Side-chain swaps in a nanobody against MraZ

The target was the transcriptional regulator MraZ from Chloroflexota.

Target sequence: MYFFGTFEHSIDERGRLAIPARYRTAFVDGGVIRPGPEGGLELYTNAGFDSQFSTRLTEATGNDSPEARRLRRGFMSVAYPVELDKQGRILIDRPLRESAMLTGKILIIGCGDYLELWHPDRWAEELARIADLQVQTGQE

Starting nanobody, numbered sequentially along the chain: QVQLQESGGGLVQAGGSLRLSCAASGSVSSDDSMGWYRQAPGKQREFVAISLLSVTSYAGSVKGRFTISRDNAKNTVYLQMNSLEPEDTAVYYCNVYTQGGFYWGQGTQVTVSA

Computed backbone of the complex, before any changes:
Amino acid sequence: MYFFGTFEHSIDERGRLAIPARYRTAFVDGGVIRPGPEGGLELYTNAGFDSQFSTRLTEATGNDSPEARRLRRGFMSVAYPVELDKQGRILIDRPLRESAMLTGKILIIGCGDYLELWHPDRWAEELARIADLQVQTGQE
Amino acid sequence: QVQLQESGGGLVQAGGSLRLSCAASGSVSSDDSMGWYRQAPGKQREFVAISLLSVTSYAGSVKGRFTISRDNAKNTVYLQMNSLEPEDTAVYYCNVYTQGGFYWGQGTQVTVSA
Repeated sequence: MYFFGTFEHSIDERGRLAIPARYRTAFVDGGVIRPGPEGGLELYTNAGFDSQFSTRLTEATGNDSPEARRLRRGFMSVAYPVELDKQGRILIDRPLRESAMLTGKILIIGCGDYLELWHPDRWAEELARIADLQVQTGQE
Repeated sequence: QVQLQESGGGLVQAGGSLRLSCAASGSVSSDDSMGWYRQAPGKQREFVAISLLSVTSYAGSVKGRFTISRDNAKNTVYLQMNSLEPEDTAVYYCNVYTQGGFYWGQGTQVTVSA
């Protein structure tokens, strides 16, 4: 499954967020959500999460060093399972949605192997950083 | 694929107002972002405002004074700048982020005199 595009959805006061309809079948067996490093949330299929864990941790730190175990703990201890309800929504627990300032309107961003969930103001800042990178590299 | 033309810059006294316009030619859809950035002499370019779908967002330094709006039928984005201050002096750039890439205008100078 390949995730792309930008979607605007609303998260309700209980923390329910509809997954874009074209992607709901990818989550029928559930998924995994965790905070991302830039202030959004990352939402994976179960298979995509297994792949990201292997890619991020095996290549960076080797097998069983103390540093590798710390990276695993940091990555895994904040990752939580989610399931779709009958209306195609997931429940995002309050600590997670507060960590990403998710309330009201939010943006769902396709990032290839996973989805990202962003507060609109934070996504605007990220777009500015992407634009700055392209100007600095001479890409326009 | 996308070309941008800014207009509306100029010289204004502090406390005054200006309205910038940016017309896009080419393929821009309502789920592409259109926005404004600015660069003062000797400083890094900074984000000012963005319009994406029904969402608008602003840099903290301009919130409450500037308003972005968009006319999708004309592929045009506007920046209404009120209560201008000398610190707002910069070249203002229109930007569009599409699936095809980032596109920039040539910029329009805004100068706010004390």

All structures and outcomes described here are computed predictions that have not been verified by measurement.

1. The first round made the swap L53N in the binder's CDR2, and the variant was predicted to bind less well than the starting design. Leucine had rested against E8, on a strand of the target. With asparagine, no reliable binding mode emerged, suggesting that a shorter, polar side chain was a poor substitute for that nonpolar contact. The starting design remained the current lead.

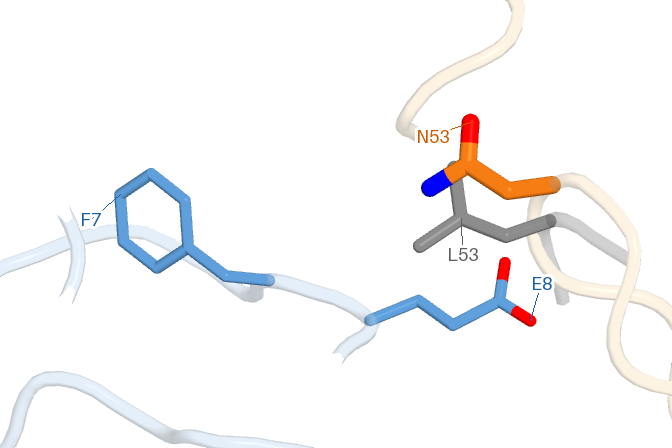
The L53N swap beside target F7 and E8, with the old side chain in gray, the new one in orange and target residues in blue. Only one of the repeated predictions is pictured each time, with dashes for its possible hydrogen bonds; the text goes by what most predictions agree on, which may be fewer bonds.

2. Next came S54E, also in CDR2, which on this prediction would weaken binding. The serine had formed hydrogen bonds to target E8 and K105, whereas the glutamate variant could not be placed with confidence. Glutamate might suit a lysine neighbor, but its extra length and a negative charge beside E8 plausibly outweighed that attraction. Serine was kept.

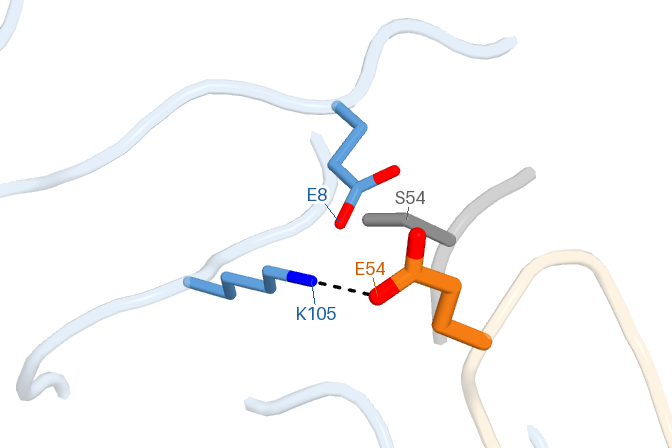
The S54E swap with target E8 and K105.

3. The S57Y swap in CDR2 reduced the modelled affinity. The binder's serine had lain against target D121 and hydrogen-bonded to it. Tyrosine also offers a hydroxyl, but at the far end of a large ring, and it may not have fitted the same space. Its complex was too uncertain to interpret, and the swap was dropped.

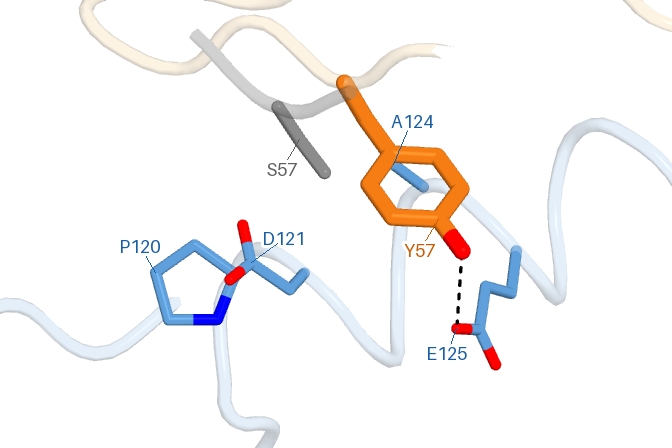
The S57Y swap with target P120, D121, A124 and E125.

4. Should the binder carry V55Y, its affinity would be expected to fall. This CDR2 valine had nestled against target E8 and P120, where a strand and a helix lie close together. The tyrosine variant found no dependable pose, perhaps because the junction had room only for a compact side chain. The current lead was unchanged.

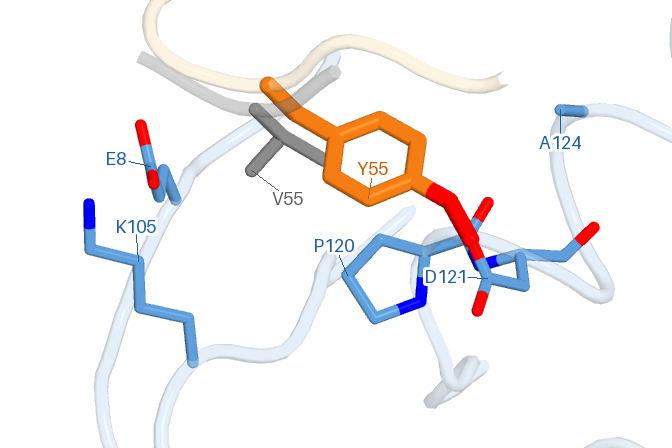
The V55Y swap with target E8, K105, P120, D121 and A124.

5. Between the current lead and a variant carrying S33R in CDR1, the better predicted binder was the variant. Serine had only grazed target L127, while the much longer arginine reached Q134 on the same helix and formed a hydrogen bond. The whole pose also shifted. Binder F47, L53 and V55 gained contacts with target A131, T6 and L107, respectively. In exchange, binder S54 lost its bond to K105, Y97 left L127 and F102 left I130. The benefit may therefore have come from the new seating as much as from the new bond. This variant became the current lead.

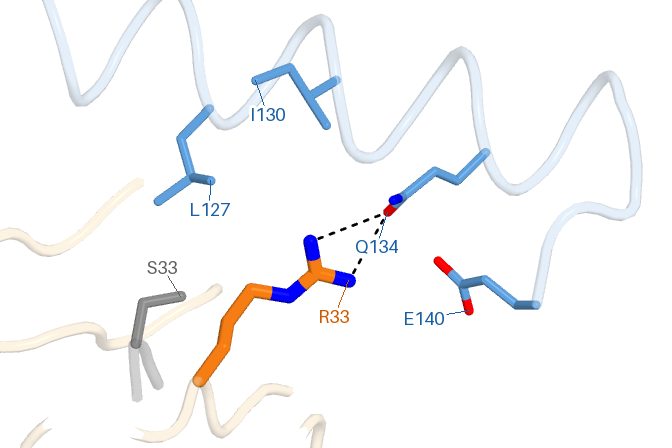
The S33R swap with target L127, I130, Q134 and E140.

6. In silico, L53T brought a steep decline in affinity relative to the current lead. In the shifted pose, the binder's leucine lay across target T6, F7 and E8. Threonine, like asparagine before it, gave no credible complex. Both are smaller and more polar than leucine, so this stretch of strand seemed to need a substantial hydrophobic cover. Leucine stayed.

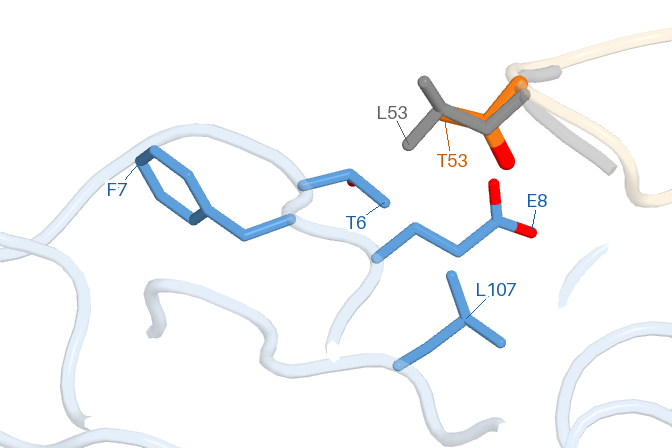
The L53T swap with target T6, F7, E8 and L107.

7. The variant with T56Y in CDR2 was predicted to bind about as well as the current lead. Threonine had made only glancing contact with target A124, and tyrosine did no more. The ring was apparently tolerated because this position lay at the margin of the interface, where it found nothing further to engage. The swap was not carried forward.

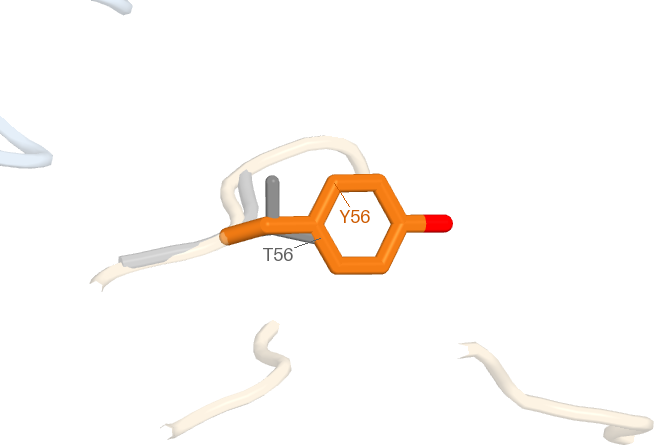
The T56Y swap, with no target residue near enough to be drawn.

8. On this prediction, R33T would make binding much weaker. The swap removed the CDR1 arginine that had hydrogen-bonded to target Q134, and no trustworthy pose remained. Threonine can form hydrogen bonds too, but like the original serine it is short. Reach therefore seemed to matter here more than polarity alone, and arginine was retained.

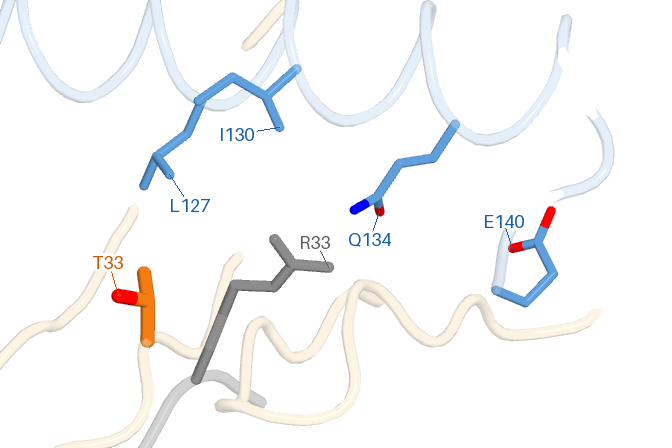
The R33T swap with target L127, I130, Q134 and E140.

9. The F102K swap in CDR3 greatly enhanced the computed affinity. Phenylalanine had been leaning on E140, in the loop at the end of the target chain. Lysine instead donated a hydrogen bond to the backbone of target Q139, and the binder's framework residue R45 gained a salt bridge to E140. A flexible, positively charged side chain probably suited this polar, acidic tail better than a nonpolar ring did. The variant became the current lead, carrying both S33R and F102K.

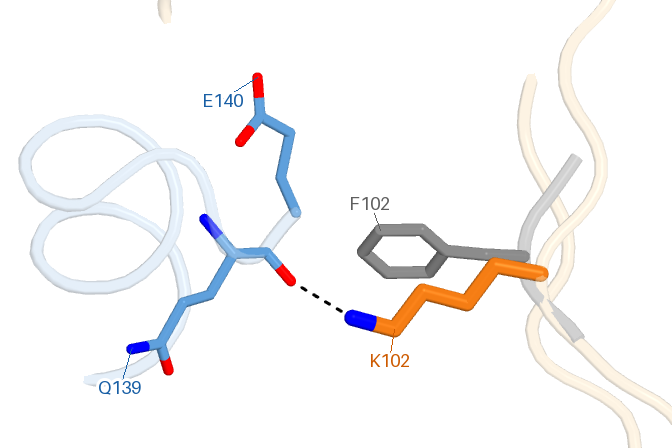
The F102K swap with target Q139 and E140.

10. With S29F in CDR1, the binder's affinity would be expected to hold roughly steady. Neither serine nor phenylalanine kept any consistent contact with the target, so the added hydrophobic surface had no partner. A backbone hydrogen bond appeared elsewhere, between binder S54 and target E8, but brought no evident advantage. The current lead was kept.

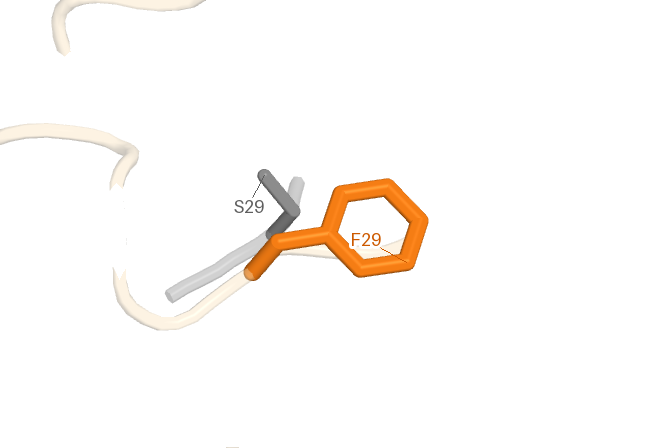
The S29F swap, with no target residue within drawing range.

11. Of the current lead and its S57H variant, the lead was by far the better predicted binder. The CDR2 serine now sat against target A124 and L127 and hydrogen-bonded to the backbone of A124 and A128. Such bonds require a very close approach to the helix. Histidine yielded no reliable pose, probably because its ring prevented that approach, and it was discarded.

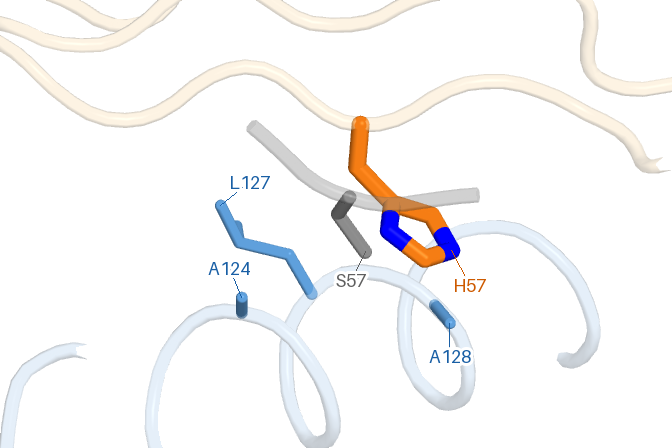
The S57H swap with target A124, L127 and A128.

12. In silico, the T56V variant was on par with the current lead. Valine has nearly the shape of threonine, with a methyl group in place of the hydroxyl, and it brushed target A124 just as lightly. Together with the tyrosine result, this suggested that neither polarity nor size mattered much at this CDR2 position. Threonine remained.

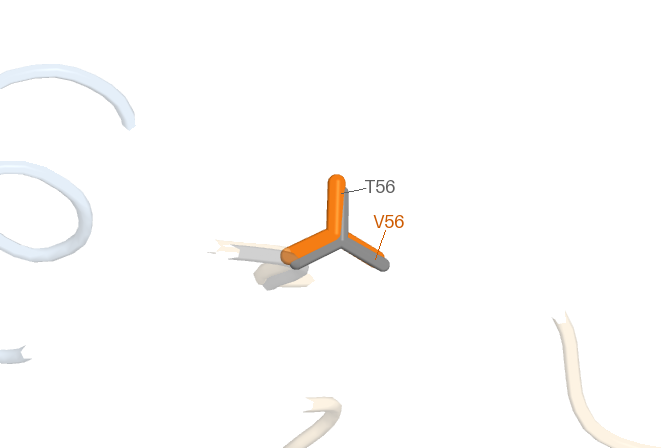
The T56V swap, with no target residue close enough to show.

13. The variant carrying Y58F in CDR2 probably bound about as well as the current lead, according to the model. Both rings made only marginal contact with target A128. Removing the hydroxyl had no clear cost, as would be expected of a group that formed no hydrogen bond across the interface. The swap was not adopted.

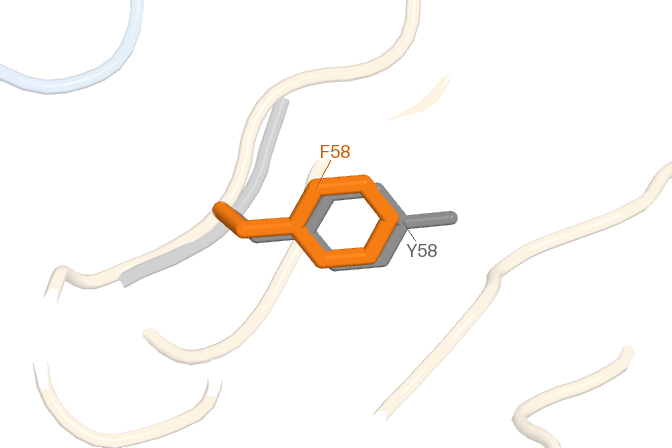
The Y58F swap, with no target residue near enough to appear.

14. On this prediction, S57K would weaken binding severely. Lysine replaced the small CDR2 hydroxyl that had bonded to the target backbone at A124 and A128, and the resulting complex was poorly defined. Although lysine can donate hydrogen bonds, its long chain probably could not be accommodated so close to the helix. Serine was again kept.

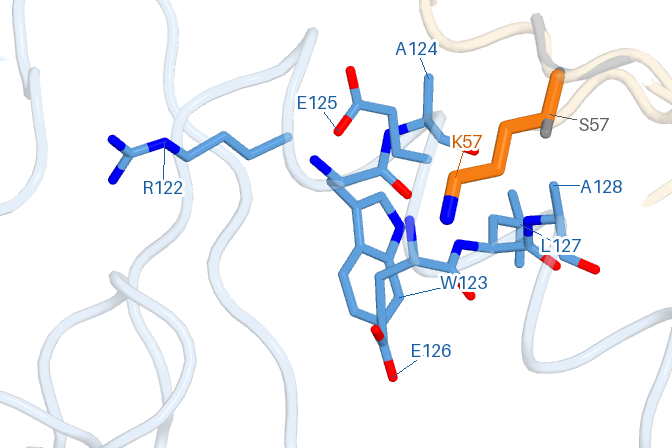
The S57K variant laid onto the earlier design's pose, with target residues R122 through A128.

15. The L53F swap was approximately neutral for predicted affinity. Phenylalanine covered target T6, F7 and E8 just as leucine had, supporting the idea that this CDR2 position needed hydrophobic bulk. Elsewhere, binder S54 gained a backbone hydrogen bond with target E8, while binder R33 lost its bond to Q134 and L52 lost contact with L127. These changes may have offset one another, and they suggested that the Q134 bond was not indispensable. The current lead kept its leucine.

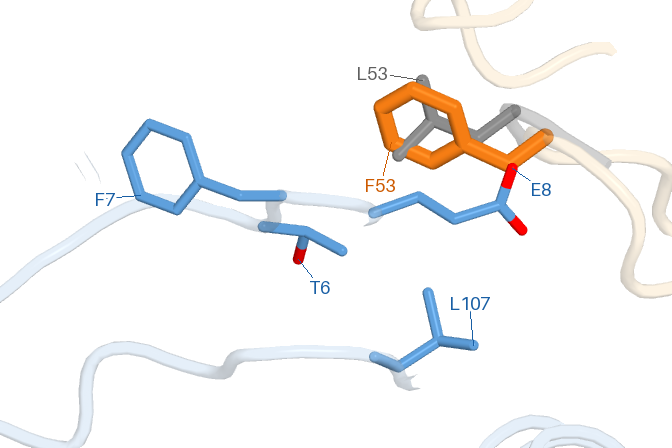
The L53F swap with target T6, F7, E8 and L107.

16. Should the binder carry S57N, its affinity would be expected to fall sharply. Asparagine preserved the hydrogen bond to the backbone of target A124 but not the one to A128, and it rested on A124 and A128 instead of A124 and L127. Farther along the helix, the binder's framework residue Q44 lost both its packing on V135 and its bond to that residue's backbone. Even a modest enlargement thus seemed to disturb the fit at a distance. The swap was set aside.

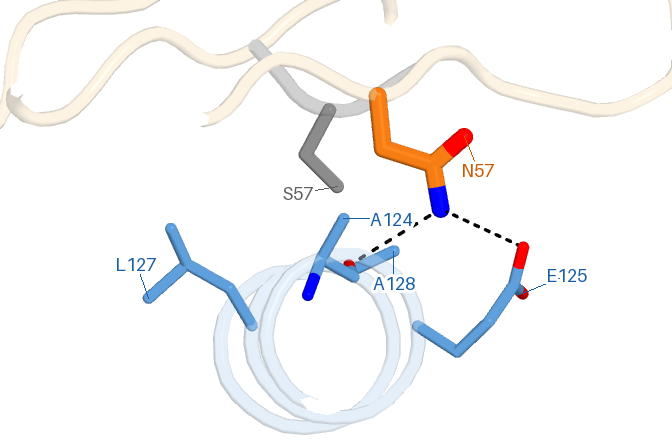
The S57N swap with target A124, E125, L127 and A128.

17. Between the current lead and the S57R variant, the prediction strongly favored the lead. Arginine gave no convincing pose to replace the serine's close contacts with target A124, L127 and A128. Every substitute tried here, whether aromatic, neutral or charged, was larger than serine, making lack of room the simplest explanation. The current lead stood.

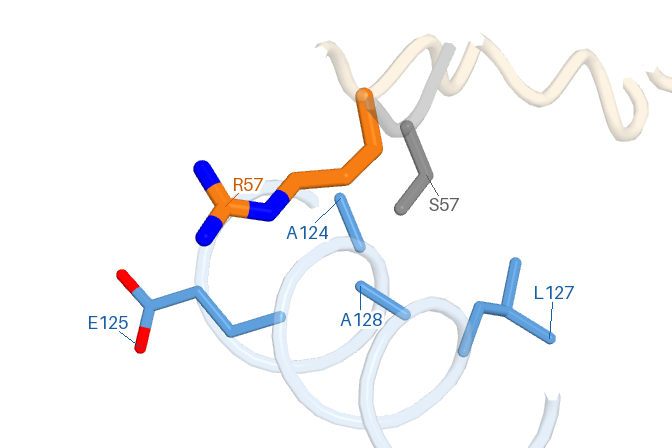
The S57R swap with target A124, E125, L127 and A128.

18. In silico, K102Y lowered affinity far below that of the current lead. The CDR3 lysine's hydrogen bond to the backbone of target Q139 gave way to a ring resting on E140, much as with the original phenylalanine. Binder Q44 also stopped packing against target V135. A hydroxyl on the ring apparently could not stand in for lysine's charge and flexibility, so lysine was retained.

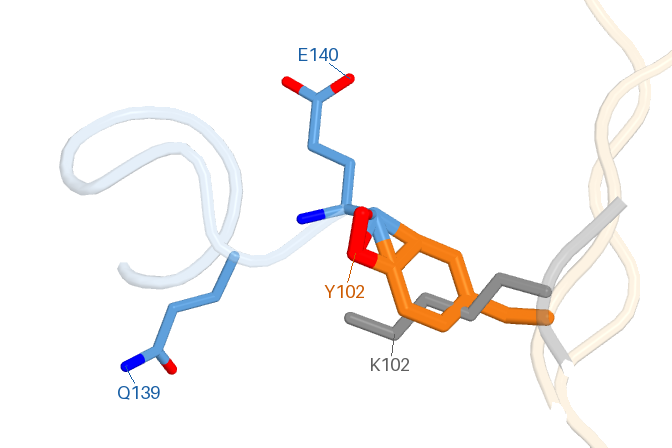
The K102Y swap with target Q139 and E140.

The best design overall carried S33R and F102K. It was predicted to bind far better than the starting nanobody, although its modelled interface was only moderately certain.

Final sequence: QVQLQESGGGLVQAGGSLRLSCAASGSVSSDDRMGWYRQAPGKQREFVAISLLSVTSYAGSVKGRFTISRDNAKNTVYLQMNSLEPEDTAVYYCNVYTQGGKYWGQGTQVTVSA

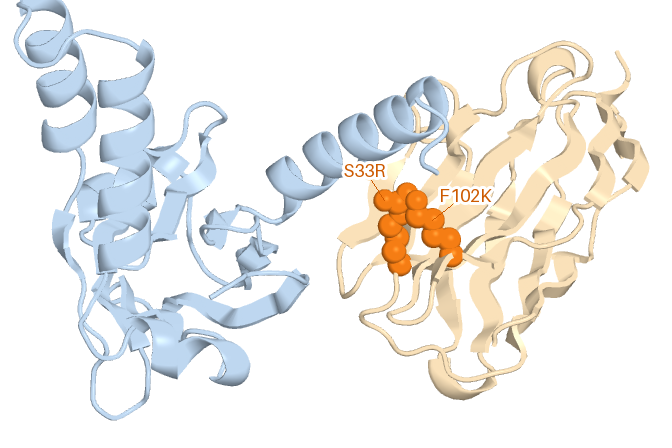
The whole final complex, with the target in pale blue, the binder in pale orange and the side chains that differ from the start as orange spheres.

For this target, the predictions favored a binder that lay along the helix from P120 to Q136 and engaged both the nearby strand and the acidic tail. On the strand side, binder position 53 called for a large hydrophobic side chain, leucine or phenylalanine, over target T6, F7 and E8. Binder S54 supplied a hydrogen bond to target E8, and the compact V55 fitted against target L107, P120, W123 and A124. Against the helix, position 57 favored serine, small enough to bond to the target backbone. Position 33 favored the long reach of arginine toward target Q134, and position 102 favored lysine beside target Q139 and E140.

Several unvaried binder residues completed the modelled interface. I50 and L52 met target L127, F47 covered A128 and A131, and Y37 and Q44 held V135. Binder R45 paired with target E140, against which Y97 and W104 also rested.

The predictions argued against small polar residues at binder position 53, glutamate at 54, tyrosine at 55, larger side chains at 57, short ones at 33 and aromatic rings at 102. Positions 29, 56 and 58, which had little or no contact with the target, tolerated the swaps tried but offered no predicted gain.